# A helical minibinder against a winged helix DNA-binding protein

The starting design is an 87-residue minibinder with four helices and a long acidic loop, set against a winged helix DNA-binding protein from Alphaproteobacteria. None of these binders has been made or assayed, and both structures and binding effects are predictions.

Target sequence: MSRNANDKIWDVILFIGLHDSSAVPLASSDIFLGTELPKRTVIRIIDKLETLNVVKKTTDTQDRRVTRVQFTPVFTRLFDRHLEECFGQQLELFRGFL

Starting binder: PARPIFIPVLISLARRIKRSPFGQALVAAVADDPDDFGDGDDDDDDDDDDEESESDDEHLLEQAMRFIFYYASRTGSETARAFLALL

Folding the sequences together gives this model.
């Protein structure tokens, strides 16, 4: 089940996004299990996303092996804006198709 | 059902988002680090970096569904919800 780097990165981003409005905190282990990617690969992607201010990591104070991952407010706004631009055009085409 | 009619459009949507200037800049920034996955770290021998032709339409379709679901849940878009109901 090999994926290229682009697919791996987007799978991680989408997994985080789908759970970002959830009441359940998303742990980094949830991410590598849910994406079926190696732990080291997911940790490296998350660390780079944090450096780019795409996500923020918080360490659970009761179990320092647990890291929570969420989109930053800045990235959430940018991503929403980009998706609205892409979807606005595409959805108008779909409406005409229907 | 109407689902097969929408498959090429969904795949195109996923590609548009991932290959947009925004998406390309994001992936390039993540992949540019020297400790990148494809850097020959002691990962598995079956390294599947950008060299493979990875156009798995089923995977792109899955990603497209996730993009649309995320967008609909975030924005409350009536059009996105209506589209999801057709899938």
């Amino acid at each position: 089940m090999s994926r290229n780097a682009n697919d791996k990165i987007w799978d991680v981003i989408l997994f985080i996004g789908l759970h970002d409005s959830s009441a359940v905190p998303l742990a980094s282990s949830d991410i590598f299990l849910g994406t079926e990617l190696p732990k080291r690969t997911v940790i490296r992607i998350i660390d780079k996303l944090e450096t780019l201010n795409v996500v923020k990591k918080t360490t659970d104070t009761q179990d320092r092996r647990v890291t929570r991952v969420q989109f930053t407010p800045v990235f959430t706004r940018l991503f929403d804006r980009h998706l609205e631009e892409c979807f606005g055009q595409q959805l108008e085409l779909f409406r005409g198709f229907l | 059902p109407a689902r097969p009619i929408f498959i090429p459009v969904l795949i195109s949507l996923a590609r548009r988002i991932k290959r947009s200037p925004f998406g390309q800049a994001l992936v390039a920034a993540v992949a540019d680090d020297p400790d990148d996955f494809g850097d020959g770290d002691d990962d598995d021998d079956d390294d599947d970096d950008d060299e493979e032709s990875e156009s798995d339409d089923e995977h792109l379709l899955e990603q497209a569904m996730r993009f649309i679901f995320y967008y609909a849940s975030r924005t409350g878009s009536e059009t996105a919800r209506a589209f999801l109901a057709l899938l």

Binder helices 1 and 4 lie along the target's C-terminal helix, around F87, F94 and F97. Helix 2 covers target I9, W10 and F75, and helix 3 runs across target L14, L18, F79 and L83. Each step is compared with the reference, the best design so far, and its replacements are kept only if it becomes the new reference. Replacements are always in the binder.

## The helical faces and the acidic loop

Step 1 combines L13A and Y70L. Binder L13 rests on target F87 and Q90, and Y70 on target G17, F71, F79 and L83. Predicted binding is essentially unchanged. The alanine keeps the same partners, while the leucine trades target F71 and L83 for L14 and L18, so neither large side chain seems indispensable.

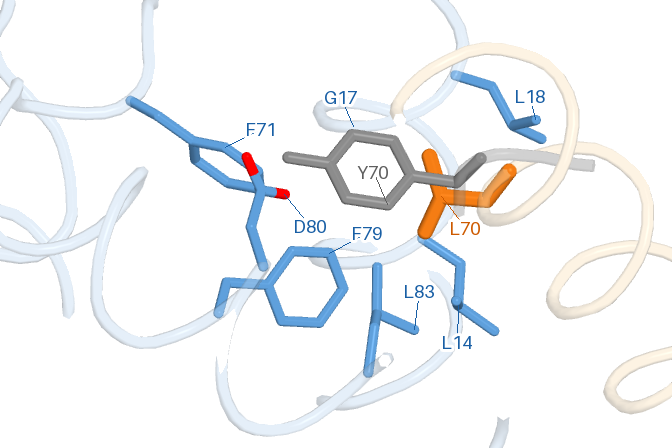
Y70L among target G17, L18, F71 and F79, with the old side chain gray, the new one orange and target residues blue. Throughout, dashed lines are the polar contacts of just the one model drawn; the text counts only contacts that most of the models share.

In step 2, L26Y replaces a leucine against target W10, I13 and F75, and F67I a ring against target W10, L14 and F79. The predicted effect is negative. The tyrosine sits by target V54 and F75, the isoleucine by target L14 and F87. Both positions leave target W10, a plausible cost.

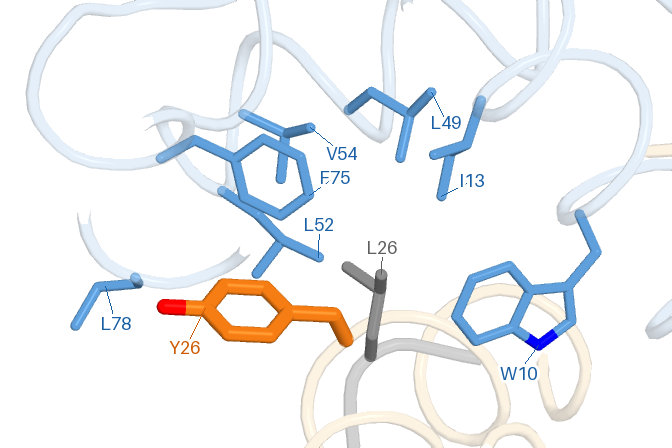
L26Y with target W10, I13, V54 and F75.

Step 3 makes F37L and D49S in the loop, where F37 grazes target R44 and D49 has no lasting partner. The predicted effect is negligible. Neither new residue holds a contact, and there was probably little to lose.

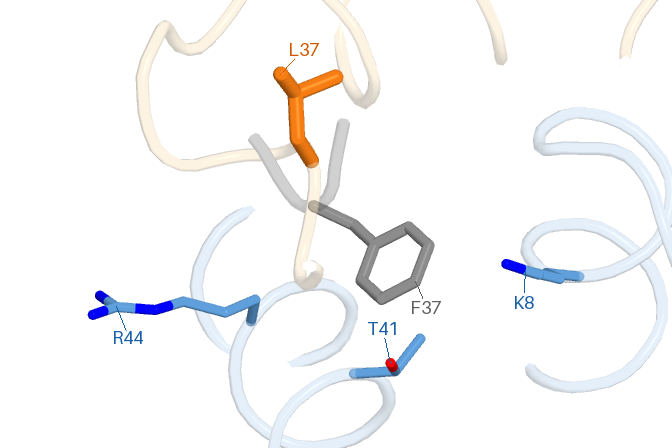
F37L near target K8, T41 and R44.

V30T and I68L follow in step 4. Binder V30 touches target I9 and K48, and I68 touches target F87. Predicted binding stays about level. The threonine meets target I9 and L49 and the leucine keeps F87, as might be expected with side chains of similar size.

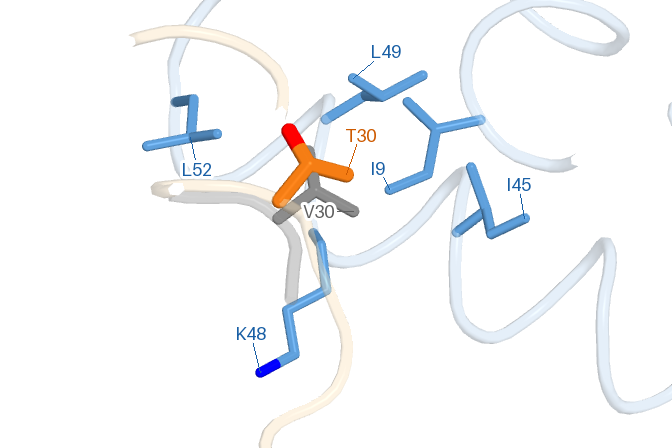
V30T beside target I9, K48 and L49.

Step 5 pairs F22W, at a ring lying on target F75, F79 and H82, with R74G, at a salt bridge to target D80. There is no appreciable predicted effect. The tryptophan adds target L78, and the glycine loses the bridge. Either that bridge matters little or the changes offset each other.

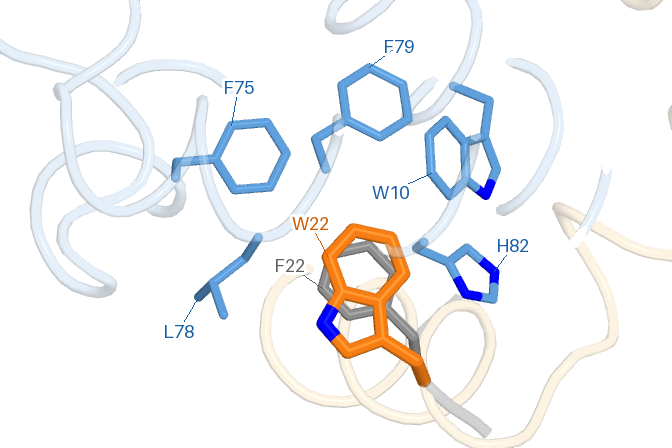
F22W against target F75, L78, F79 and H82.

## Around target D20 and D80

Step 6 brings V9H and Y70R. The valine contacts target Q90 and F94, and the tyrosine is still on target G17, F71, F79 and L83. Predicted binding is stronger, and this becomes the reference. Binder H9 lies on target F94 and F97, while R70 keeps most of the tyrosine's packing and forms salt bridges with target D20 and D80. Arginine's long stem and charged tip seem suited to a hydrophobic patch edged with acids, though H9 may share the credit.

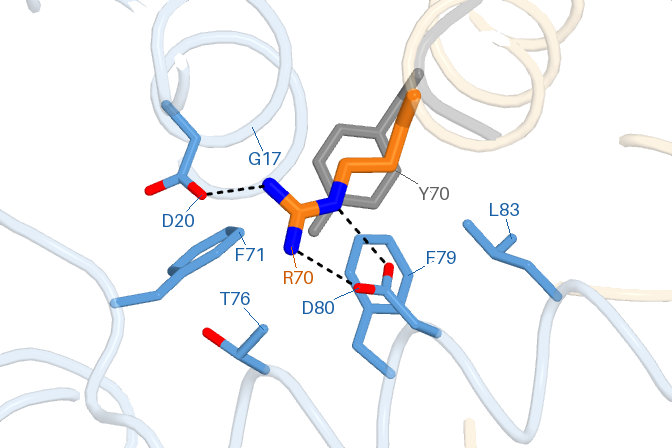
Y70R with target G17, D20, F71, D80 and L83.

Step 7 tries H9Y, D44L, R70H and L86V. Binder H9 and R70 sit as just described, D44 is free, and L86 contacts target L98. The predicted effect is negative. The tyrosine exchanges target F97 for Q90, and L44 and V86 only brush the target. Binder H70 hydrogen-bonds to the backbone of target G17 but bridges neither aspartate, one likely loss.

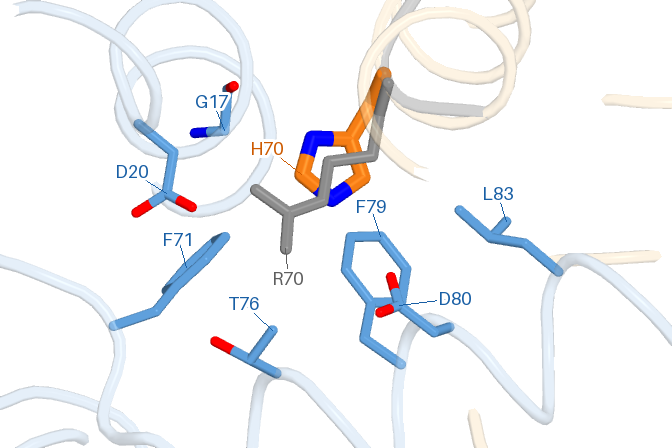
R70H with target G17, D20, F79 and D80.

In step 8, A29L enlarges an alanine against target L52, and R74Q alters the partner of target D80. Predicted binding is much weaker, with no reliable placement of the binder. Since glycine was tolerated at position 74, crowding by the leucine is a reasonable but unproven suspect.

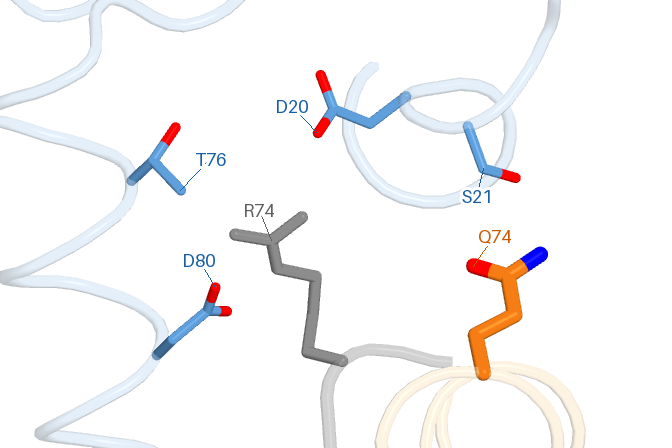
R74Q near target D20 and D80, with the variant overlaid on the reference pose.

Step 9 combines D44H, at a free loop position, with R70K, at the arginine bridging target D20 and D80. The predicted effect is strongly negative, and the pose is uncertain. Lysine may not span both acids as a guanidinium group can, but uncharged residues served here earlier, so the size of the drop is unexplained.

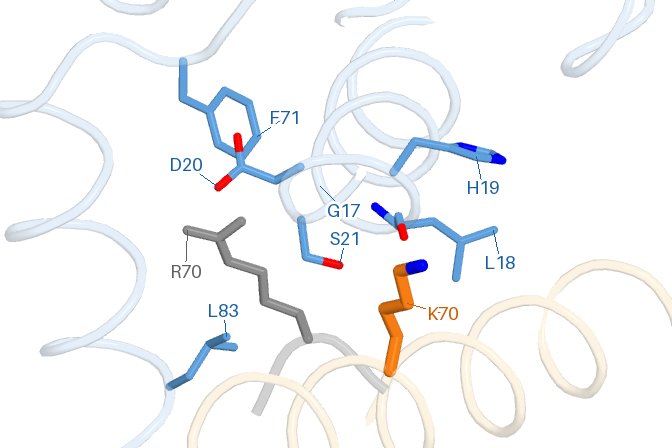
R70K near target G17, D20 and F71, with the variant overlaid on the reference pose.

## Around target W10, H82 and F87

Step 10 makes K18Q, A31D, R66E and Y71W. Binder K18 pairs with target D7 and lies on W10, A31 skims target I9, and R66 rests on target L14. Binder Y71 contacts target L83, F87 and L91 and hydrogen-bonds to E84. Predicted binding is far weaker, and no dependable pose emerges. Added negative charge near an acidic surface could be responsible, as could the bulkier ring.

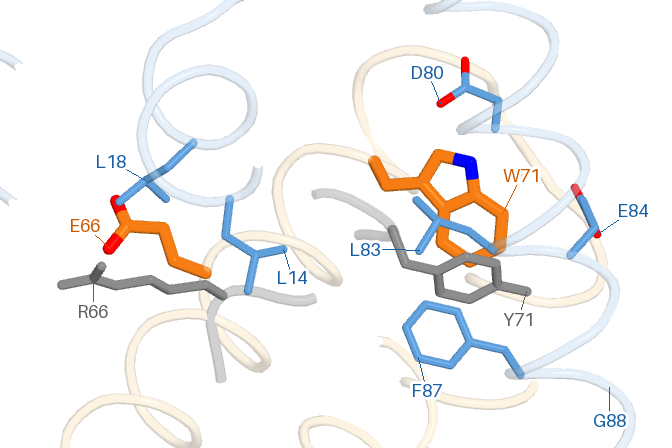
Y71W and R66E with target L14, L83, E84 and F87.

Step 11 introduces R16Y, F22R, D41S and E54D. Binder R16 touches target Q90, and F22 covers target F75, L78, F79 and H82. Binder D41 is free, and E54 grazes target N4. The predicted effect is sharply negative. The binder shifts, with Y16 hydrogen-bonding to target Q89, R22 pairing with target E85, and S41 and D54 unengaged. The new polar contacts apparently cannot make up for uncovering target F75 and F79.

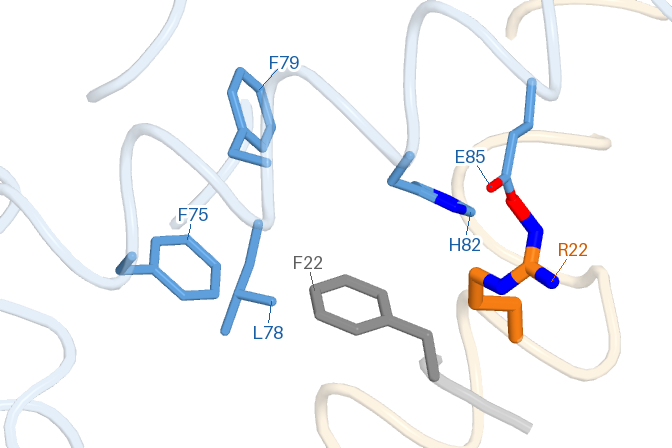
F22R with target F75, F79, H82 and E85.

I17T and D45E make up step 12. The isoleucine sits on target C86 and F87, and the aspartate has no steady partner. Predicted binding becomes much weaker, leaving the pose in doubt. A hydroxyl in a hydrophobic contact is the likelier cause.

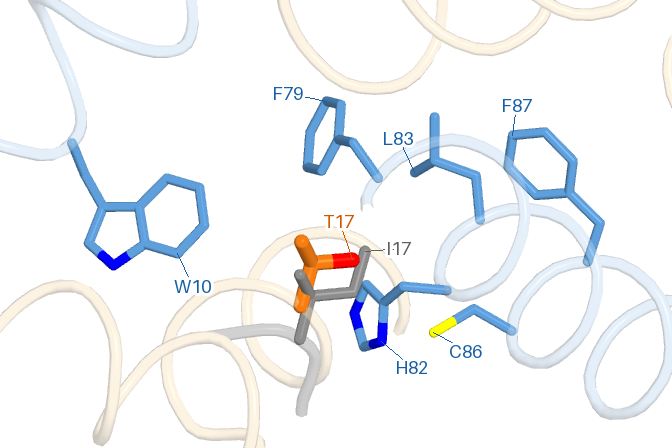
I17T among target W10, L83, C86 and F87.

Step 13 pairs L26I, against target W10, I13 and F75, with D44N in the free loop. Predicted binding hardly moves. Binder N44 stays unengaged, and I26 gives up target I13 but keeps W10 and F75, which appears sufficient.

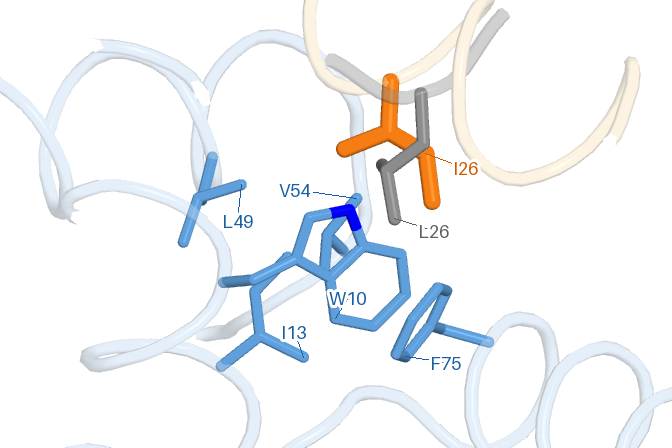
L26I beside target W10, I13 and F75.

## Along the target's C-terminal helix

In step 14, D32E changes the partner of target K48, and F83V a ring against target L91, F94, R95 and L98. The predicted effect is positive, and both replacements enter the reference. Yet E32 only brushes target K48, and V83 keeps just target F94. Binder S53 gains a backbone hydrogen bond with target N4, but the contacts do not readily explain the gain.

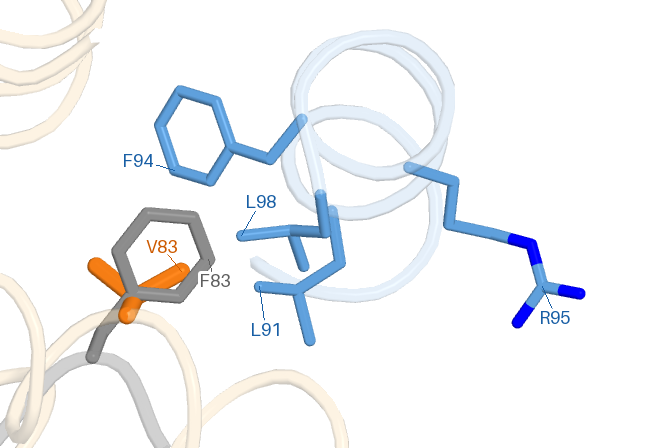
F83V with target L91, F94, R95 and L98.

Step 15 tests F22N, D43E, R70E and V83I. Binder F22 covers target F75, F79 and H82, D43 skims target R44, R70 bridges target D20 and D80, and V83 touches target F94. Predicted binding is far weaker. In a shifted pose, N22 hydrogen-bonds to target H82, E43 pairs with target R40, I83 adds target F87 and L91, and E70 touches only target L18. Charge repulsion at 70 and the missing ring at 22 probably both hurt.

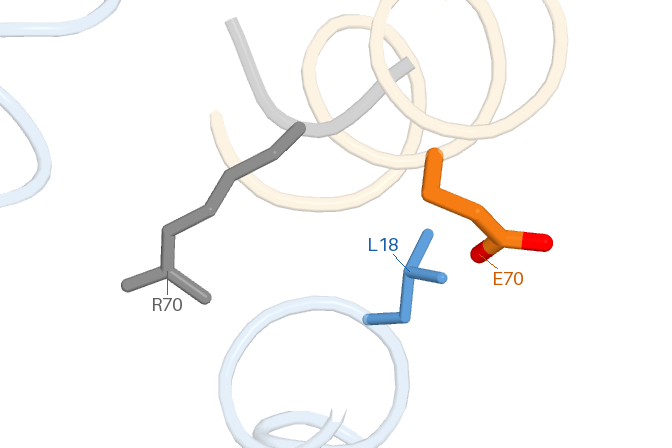
R70E near target L18, with the old binder overlaid on the new pose.

Step 16 combines L10M, against target F94, with I17K, against target C86 and F87. The predicted effect is heavily negative, and the binder cannot be placed with confidence. As with threonine, polarity at 17 is the suspect.

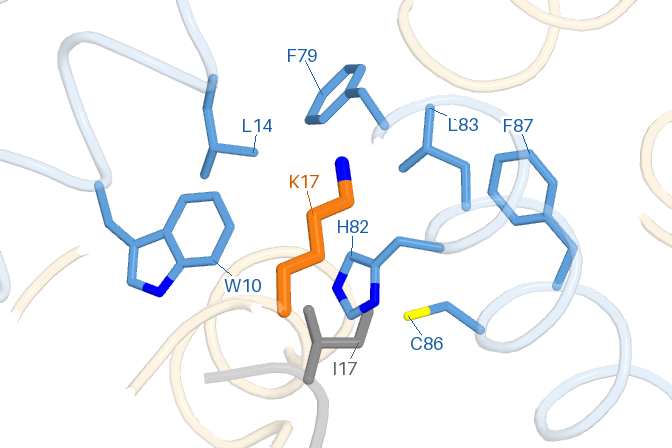
I17K among target W10, L83, C86 and F87.

## The hydrophobic center

Step 17 makes D43A, which removes a glancing contact with target R44, and F67K, at a ring surrounded by target W10, L14, F79, L83 and F87. Predicted binding is much weaker, without a trustworthy pose. Burying a charge in this pocket is probably costly.

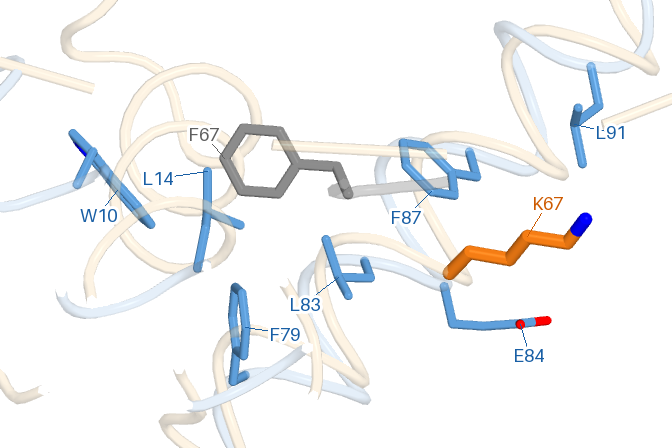
F67K among target W10, L14, F79 and F87, with the variant overlaid on the reference pose.

Step 18 brings L13F, I17V, F67M and L86N. Binder L13 touches target F87 and Q90, I17 target C86 and F87, F67 the same pocket, and L86 target L98. Predicted binding is stronger, and all four join the reference. Binder F13 now covers target C86 and F87, and V17 reaches target W10, L83 and C86, with a backbone hydrogen bond to H82. Binder M67 lies on target L14 and L83, and N86 stays by target L98. The center seems to repack while remaining nonpolar, though no replacement can be credited alone.

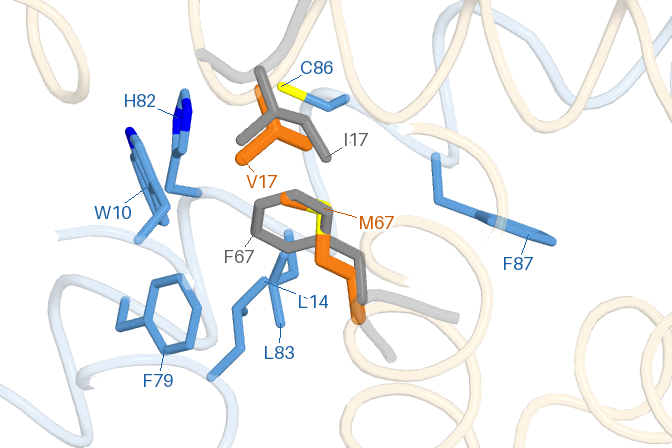
F67M and I17V with target W10, L14, L83 and C86.

In step 19, V27M lengthens a valine against target N6, I9 and W10, and Y71K replaces the ring on target L83, E84 and F87. The predicted effect is strongly negative, and the pose is unresolved. Crowding at 27 or lost aromatic packing at 71 could account for it.

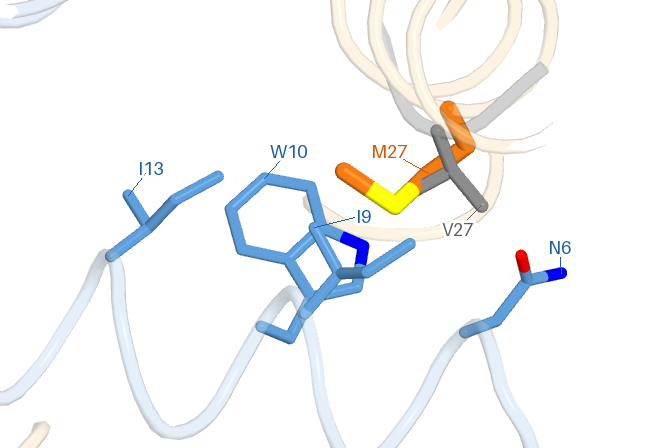
V27M beside target N6, I9, W10 and I13.

## What the target wants

The best design is that of step 18, carrying V9H, L13F, I17V, D32E, F67M, Y70R, F83V and L86N. Its predicted binding is much stronger than the start's, and its interface is modelled with confidence.

Final binder: PARPIFIPHLISFARRVKRSPFGQALVAAVAEDPDDFGDGDDDDDDDDDDEESESDDEHLLEQAMRMIFRYASRTGSETARAVLANL

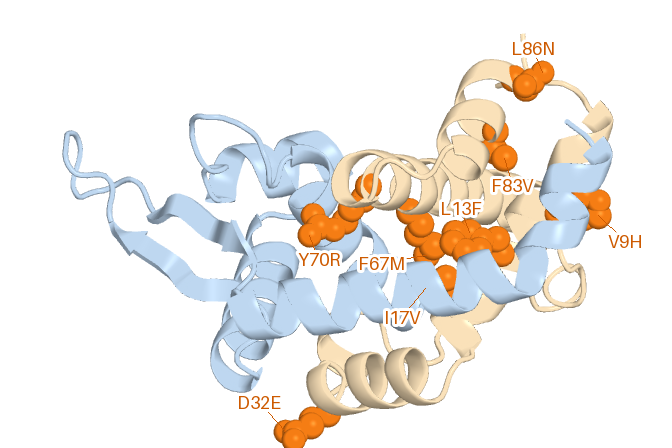
The final complex, with the target pale blue, the binder pale orange and side chains that differ from the start as orange spheres.

The predictions favor a nonpolar center over target W10, L14, L83, C86 and F87, with valine or isoleucine at binder 17, methionine or phenylalanine at 67, and phenylalanine fitting at 13. They favor an aromatic ring at 22, over target F75 and F79, and leucine or isoleucine at 26. At 70 the preferred residue is arginine, reaching target D20 and D80. Histidine at 9 and valine at 83 accompany gains along target F94.

Designs with polar residues at binder 17, 22 or 67, or with histidine, lysine or glutamate in place of R70, all have weaker predicted binding. So do those that replace Y71 or enlarge V27 or A29. These replacements all came with others, so each warning is an inference. The acidic loop makes few steady contacts and appears to offer little leverage.